Fitting a Minibinder to a Bacterial DUF488 Protein

A methionine lies at the middle of this site on a bacterial DUF488 domain-containing protein. It projects from a helix that also carries an aspartate and an arginine, beside a largely nonpolar patch of strand and loops. The binder is a 77-residue minibinder. All structures and binding outcomes here are computed, not measured.

Target sequence: MIRIKRVYEAPAPDDGPRFLVDRLWPRGLKKEELQLAGWLKEVAPSDALRHWFGHDSAKWEEFCQRYYAELETNSVAWQPLLDMARRQSITLLCSAHDKEHNNAVALRLFLESRIDDGH

Starting binder: DEFDEEFEEFLKMLLKYAKNRDIKDPEILEALEKFAEKSENSIRKFYFEELALAVKKGEPKQFKAVVEMFLQYLETQ

The predicted pose of the binder on its target:
């Protein structure tokens, strides 16, 4: 199970290992507050893609396509996360205000499609 | 912190080991399971359990990736 939380939501024991998947550190939070197993900057969208998207939900489908293309060329960054997610719950953390159209949601969809294909 | 330094050196040795050999080794598995059992920190326990599983299944790429993630985590503590 792949959970998504905003960095401002409280940690919970059933989160499993917690990974920050944003390129930028969230404002106003210390490392101790996030209880991270890791900060996976390399899985985050490129700066160019992030700036182009600009949190514009009208661009959501194209954002996912372009983000998936970036992920396809950098499997070293996300393969360990995929392998963990096949066996246990993990939590992806992001700072985005839009809970439905953000990079963590896109990453979860990407990973889930690969879990299902391993059928 | 003395415990942290001990298993950081252990992890670095495992990276060199995995580079040159099959990681499916009962002695390494036993050591990793022992570290997992002794860990009171849930994140350290998670990492040792993931390493032990990679050794048990003979997954050297996963093992190496998890060791590198664990070392990065330890450096920030």
């Amino acid at each position: 199970m792949i959970r998504i939380k905003r960095v401002y939501e409280a940690p919970a024991p059933d989160d499993g290992p917690r990974f920050l998947v944003d390129r930028l550190w969230p404002r106003g939070l210390k490392k101790e507050e996030l209880q991270l197993a890791g900060w996976l900057k390399e899985v985050a969208p490129s700066d160019a893609l992030r700036h182009w998207f600009g949190h514009d939900s009208a661009k959501w489908e194209e954002f996912c396509q372009r983000y998936y293309a970036e992920l396809e060329t950098n499997s070293v960054a996300w393969q360990p996360l995929l392998d963990m997610a096949r066996r246990q719950s993990i939590t992806l953390l992001c700072s985005a205000h839009d809970k439905e159209h953000n990079n963590a949601v896109a990453l979860r969809l990407f990973l889930e499609s690969r879990i299902d294909d391993g059928h | 912190d003395e415990f942290d330094e001990e298993f950081e050196e252990f992890l670095k040795m495992l990276l060199k080991y995995a580079k040159n050999r099959d990681i499916k080794d009962p002695e390494i598995l036993e050591a990793l399971e022992k570290f997992a059992e002794k860990s009171e920190n849930s994140i350290r326990k998670f990492y040792f359990e993931e390493l032990a599983l990679a050794v048990k299944k003979g997954e050297p790429k996963q093992f190496k990736a998890v060791v590198e993630m664990f070392l990065q985590y330890l450096e920030t503590q």

In the starting model, the binder's third helix lays Phe46 against target Pro17, Phe19, Met84 and Gln88, while Glu50 forms a salt bridge with target Arg87. Its fourth helix brings Met69 to target Phe19, Pro80 and Met84. Each step mutates the incumbent, the best design so far.

The first step changes phenylalanine 46 to tyrosine and leucine 53 to valine. In this variant, predicted recognition of the target is far poorer, and no reliable pose emerges. Tyrosine brings a hydroxyl to a mostly nonpolar patch, and valine shortens a side chain that rested on target Arg87. Either could be responsible.

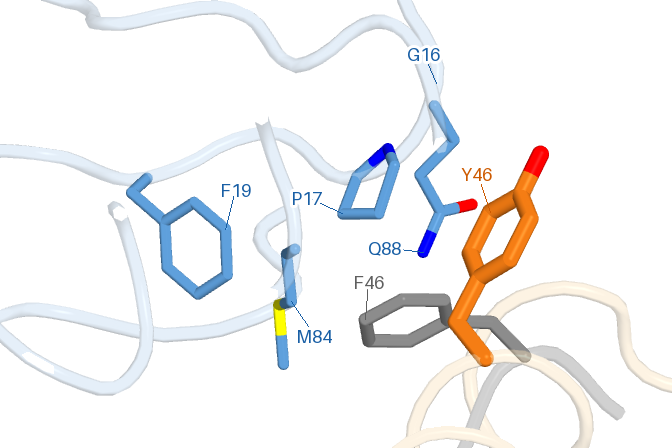
Phenylalanine 46 to tyrosine, with the old side chain gray, the new one orange, and target residues including Phe19 and Met84 blue. Each close-up shows one of several predicted models, with close polar atoms joined by dashes; the text follows the consensus of the predictions, so the two can differ.

As a result of changing phenylalanine 46 to tyrosine and tyrosine 47 to glycine, predicted affinity falls sharply. Again the binder cannot be placed with confidence. Its Tyr47 hydrogen bonded to the backbone of target Ala37; glycine lacks that side chain and may also destabilize the helix.

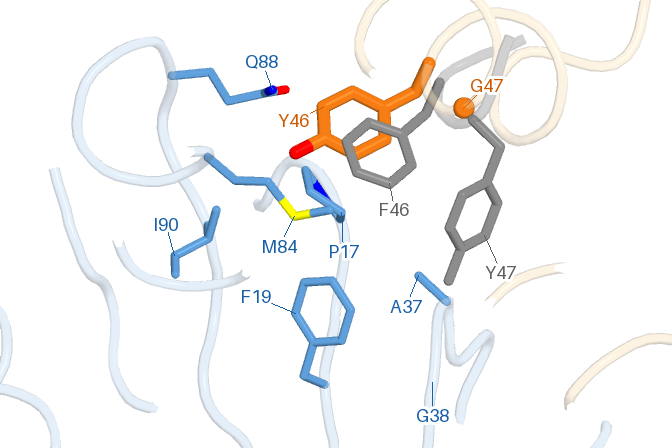
Phenylalanine 46 to tyrosine and tyrosine 47 to glycine, laid onto the earlier pose near target Phe19, Ala37 and Met84.

The modeled complex suggests that changing glutamate 50 to leucine and lysine 57 to glutamine loosens binding. Leu50 packs against target Asp83 and Met84 but gives up the salt bridge to Arg87 and a hydrogen bond to Gln88. Binder Glu49 takes over the bridge, and Gln57 removes a positive charge near that arginine, yet these apparently fail to compensate.

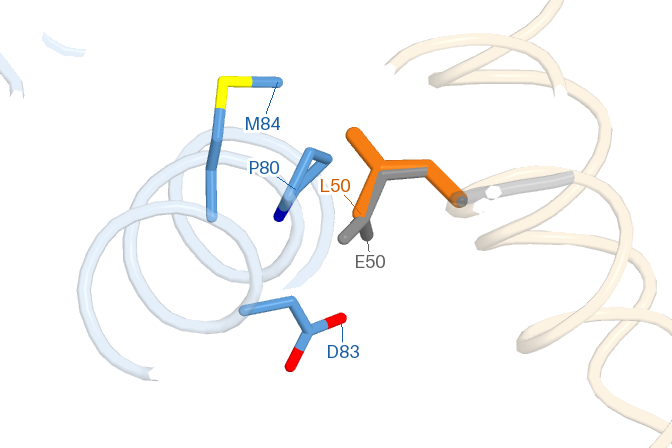
Glutamate 50 to leucine near target Pro80, Asp83 and Met84, with the old binder laid onto the new pose.

The next step combines isoleucine 43 to methionine, phenylalanine 46 to tyrosine and valine 66 to tyrosine. Calculations indicate that this disfavors complex formation. The binder docks differently: residue 43 leaves target Ala37 for Phe19, Leu40 and Pro80, Tyr46 hydrogen bonds to target Asp83, and Tyr66 finds no lasting partner. The shift cannot be assigned to one mutation.

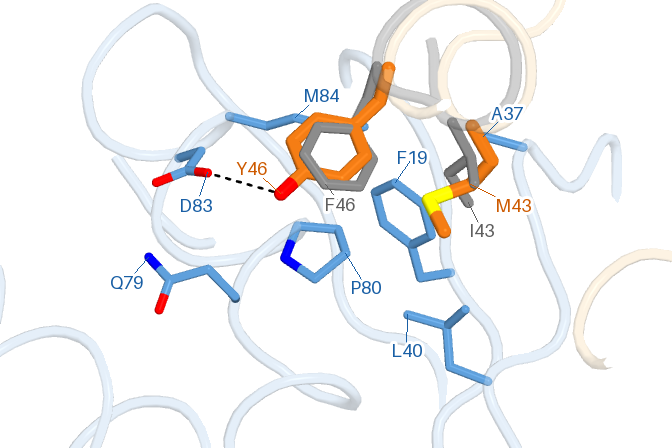
Phenylalanine 46 to tyrosine and isoleucine 43 to methionine near target Phe19, Pro80 and Asp83, with the old binder laid onto the new pose.

For glutamate 50 to aspartate with valine 66 to alanine, the expected effect on affinity is strongly detrimental. No dependable pose remains. Aspartate may be too short to reach target Arg87 while still holding a charge beside Met84, and alanine trims a side chain that grazed that methionine.

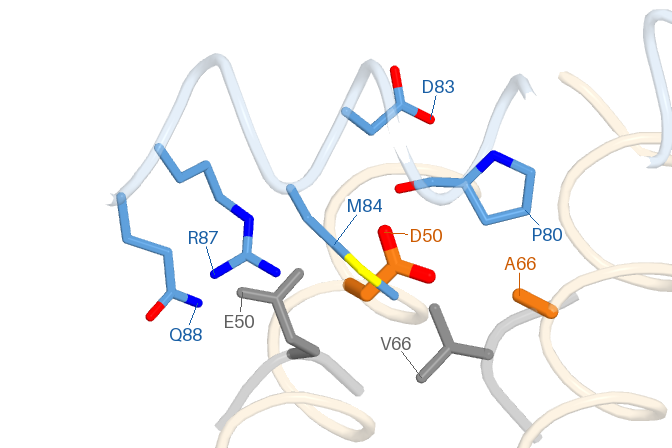
Glutamate 50 to aspartate and valine 66 to alanine, near target Asp83, Met84 and Arg87.

Still working from the starting binder, the sixth step changes phenylalanine 46 to methionine, leucine 53 to isoleucine and threonine 76 to leucine. Predicted recognition is better. Flexible, nonpolar Met46 keeps contact with target Pro17, Met84 and Gln88, and Ile53 stays against target Arg87. Where Thr76 only brushed target Lys31, Leu76 packs against target Leu36, plausibly extending the hydrophobic interface. The credit cannot be divided, and all three mutations enter the new incumbent.

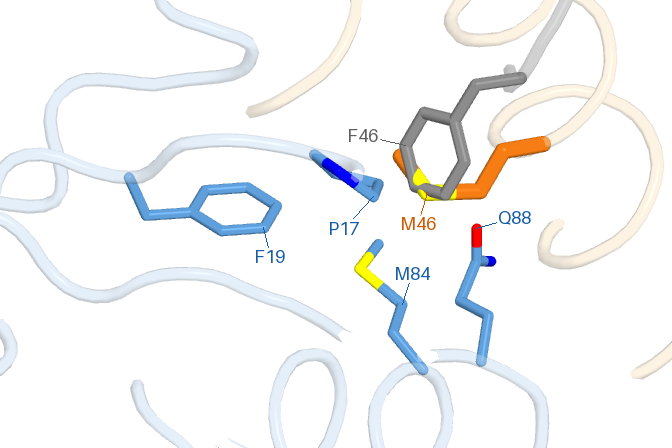
Phenylalanine 46 to methionine, with target Pro17, Phe19, Met84 and Gln88.

As a result of changing glutamate 50 to alanine alone, predicted affinity increases. The glutamate bridged to target Arg87, but it also lay against Met84 and near negatively charged Asp83. Alanine only grazes Met84, and binder Met46 now reaches target Phe19. Relief from repulsion or crowding probably outweighs the lost bridge. Ala50 is kept.

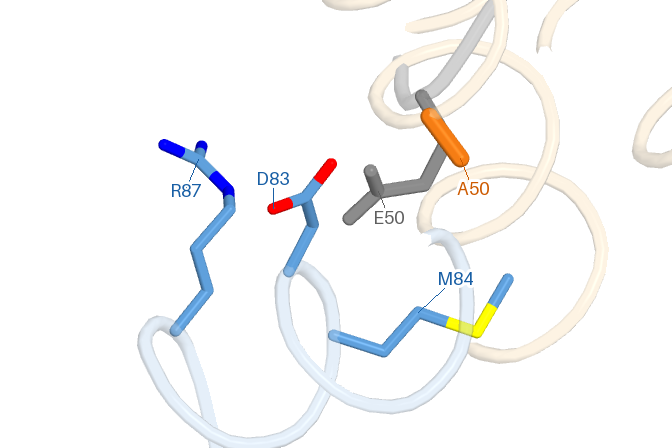
Glutamate 50 to alanine, with target Asp83, Met84 and Arg87.

The model suggests that changing proline 60 to tyrosine and leucine 71 to phenylalanine tightens binding. Neither position, both in the fourth helix, touches the target steadily before or after, so direct contacts offer no explanation. Elsewhere, binder Ala50 settles against target Met84 as Met69 leaves it, and binder Glu75 gains a backbone hydrogen bond with target Lys31. The helix may sit a little differently. Both mutations are carried forward.

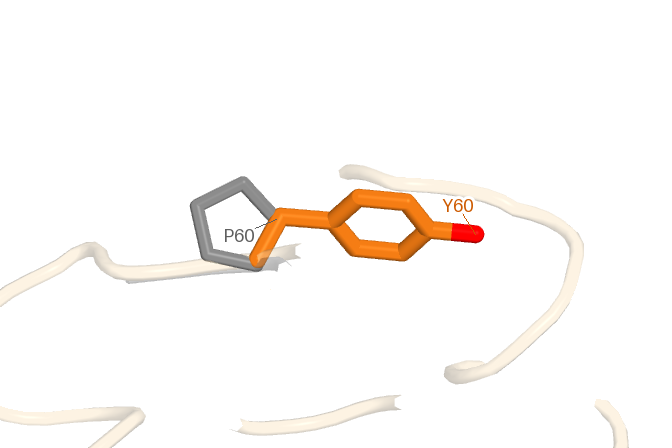
Proline 60 to tyrosine, with no target residue close enough to draw.

Calculations indicate that changing alanine 50 to methionine disfavors complex formation. Alanine touched only target Met84, whereas methionine also reaches Asp83 and Arg87. However, binder Ile53 moves from target Asp83 to Arg87, and binder Gln62 loses target Gln79. The larger side chain seems to gain contacts at its neighbors' expense.

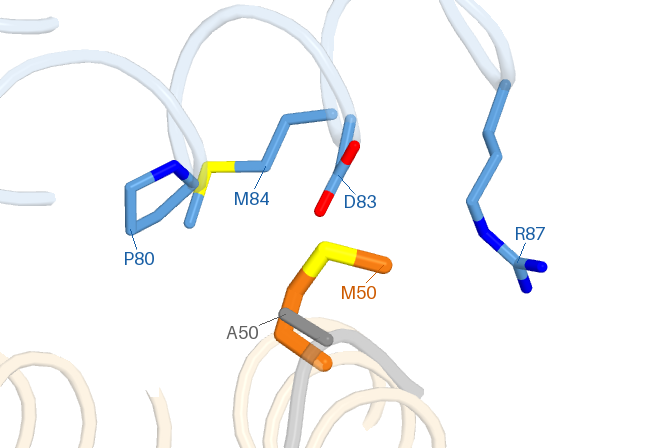
Alanine 50 to methionine, with target Pro80, Asp83, Met84 and Arg87.

For glutamine 62 to leucine with lysine 64 to glutamate, the expected effect on affinity is detrimental. Leu62 lies against target Gln79 and Pro80 but cannot make glutamine's hydrogen bond to Asp83. That loss is a likely cause, though the charge reversal at binder position 64, which has no steady target contact, could contribute.

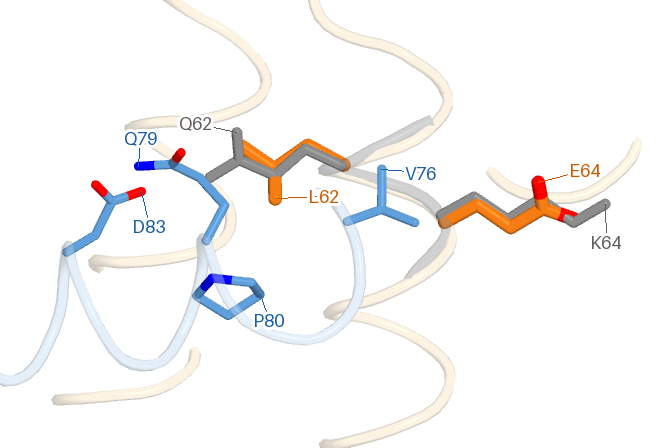
Glutamine 62 to leucine and lysine 64 to glutamate, with target Gln79, Pro80 and Asp83.

In the variant changing arginine 44 to threonine and alanine 54 to lysine, predicted recognition is poorer. Neither original residue engaged the target, and Lys54 adds a salt bridge to target Asp83. Meanwhile binder Met46, Ala50 and Ile53 lose their packing against target Phe19, Met84 and Asp83, respectively. The bridge and other new contacts apparently do not repay that disturbance.

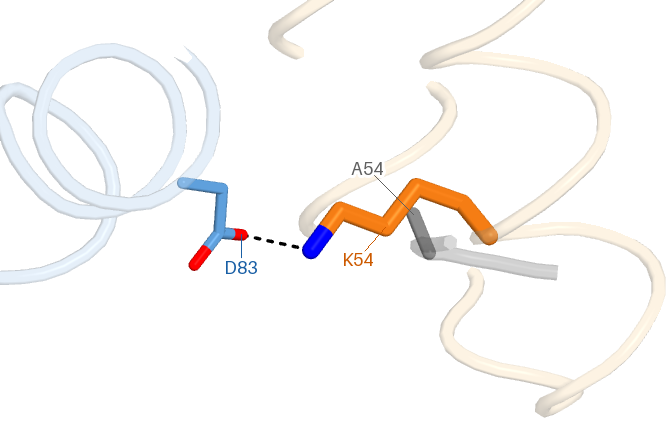
Alanine 54 to lysine, with target Asp83.

As a result of changing glutamine 62 to arginine and tyrosine 73 to aspartate, predicted affinity drops steeply, leaving no trustworthy pose. Arginine may be too long for glutamine's place by target Gln79 and Asp83, while aspartate substitutes a charge for a ring that covered target Ala37.

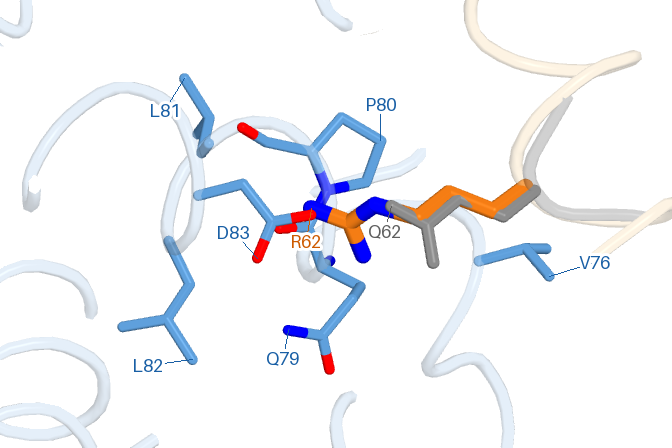
Glutamine 62 to arginine, laid onto the earlier pose near target Gln79, Pro80 and Asp83.

The next step changes aspartate 1 to serine, alanine 54 to lysine and glutamate 75 to aspartate. The model suggests looser binding than the incumbent's. Binder residue 1 stays off the interface, and residue 75 keeps its backbone bond to target Lys31. Lys54 again pairs with target Asp83, but binder Ile53 and Lys57 lose that residue, and Ala50 loses target Met84. The two lysines may be competing for one partner.

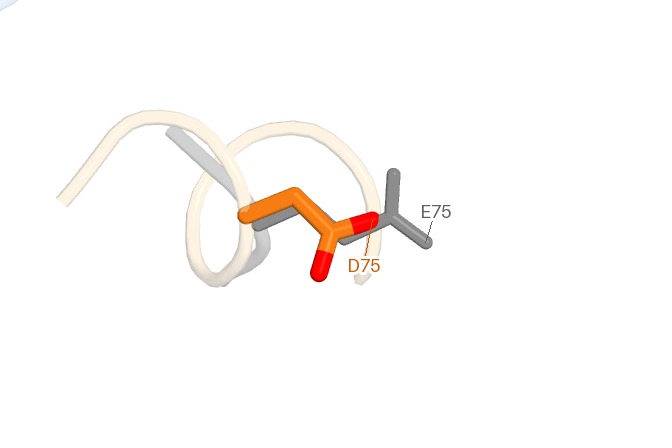
Glutamate 75 to aspartate, with no target residue close enough to draw.

Calculations indicate that glutamate 9 to lysine, glutamine 72 to glycine and tyrosine 73 to phenylalanine together disfavor complex formation. Binder residue 9 makes no steady contact, and Phe73 still covers target Ala37. The visible loss is at binder position 72, where glutamine packed against target Trp39 and hydrogen bonded to its backbone. Glycine does neither.

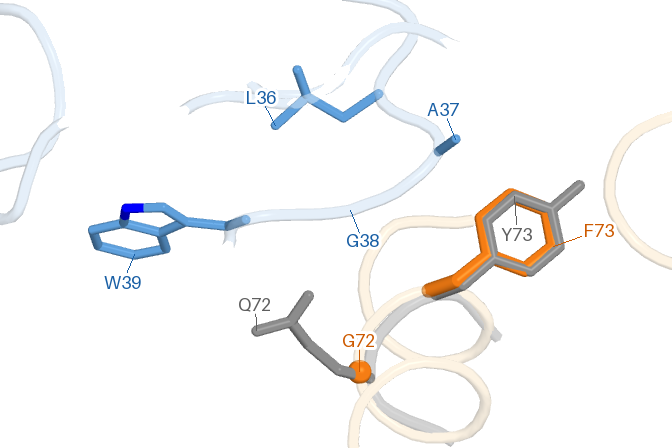
Tyrosine 73 to phenylalanine and glutamine 72 to glycine, with target Leu36 through Trp39.

For methionine 46 to histidine with glutamine 77 to phenylalanine, the expected effect on affinity is severely detrimental. The binder's placement becomes uncertain. Polar histidine probably suits target Pro17, Phe19 and Met84 poorly, although a bulky replacement for Gln77, which skimmed target Lys31 and Leu36, may also matter.

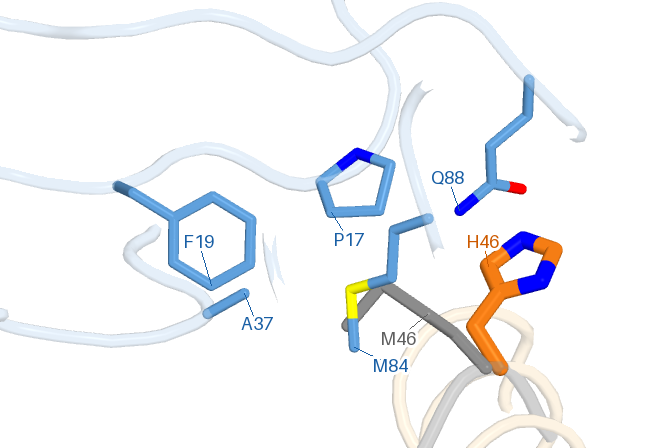
Methionine 46 to histidine, near target Pro17, Phe19 and Met84.

In the variant changing glutamate 49 to aspartate, tyrosine 73 to phenylalanine and glutamine 77 to serine, predicted recognition is far poorer. Asp49 retains the salt bridge to target Arg87, Phe73 remains on target Ala37, and Ser77 loses only glancing contacts. These small differences do not explain so large a decline.

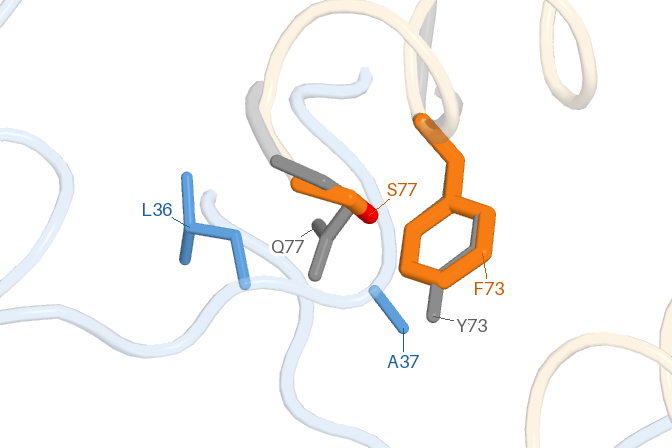
Tyrosine 73 to phenylalanine and glutamine 77 to serine, with target Leu36 and Ala37.

The best design is the incumbent from the eighth step, carrying Met46, Ala50, Ile53, Tyr60, Phe71 and Leu76. Its interface is modeled with confidence, and it is predicted to bind far better than the start.

Final binder: DEFDEEFEEFLKMLLKYAKNRDIKDPEILEALEKFAEKSENSIRKMYFEALAIAVKKGEYKQFKAVVEMFFQYLELQ

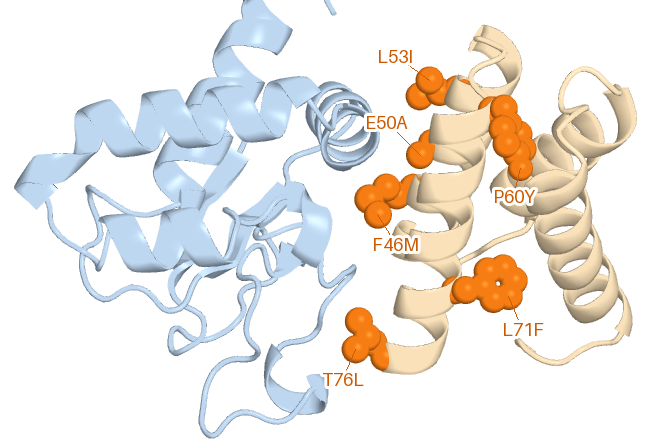
The final complex, with the target pale blue, the binder pale orange, and side chains that differ from the start as orange spheres.

The predictions favor a nonpolar center around target Met84: methionine at binder position 46, reaching target Pro17 and Phe19, and a small, uncharged alanine at 50. In the favored design, binder Ile53, Val66, Met69 and Leu76 extend the packing across target Asp83, Pro80, Leu40 and Leu36, while binder Ile43, Tyr47 and Tyr73 surround target Ala37. Tyr60 and Phe71 appear to help indirectly, though they are tested only together.

Around this center, the predictions favor polar side chains matched to specific partners: binder Glu49 with target Arg87, Lys57 and Gln62 with target Asp83, and Gln72 with the backbone of target Trp39. They disfavor methionine's bulk at 50. On the less certain evidence of combined mutations, they also argue against tyrosine or histidine at 46, lysine at 54, glycine at 47 or 72, and replacing Gln62 or Tyr73.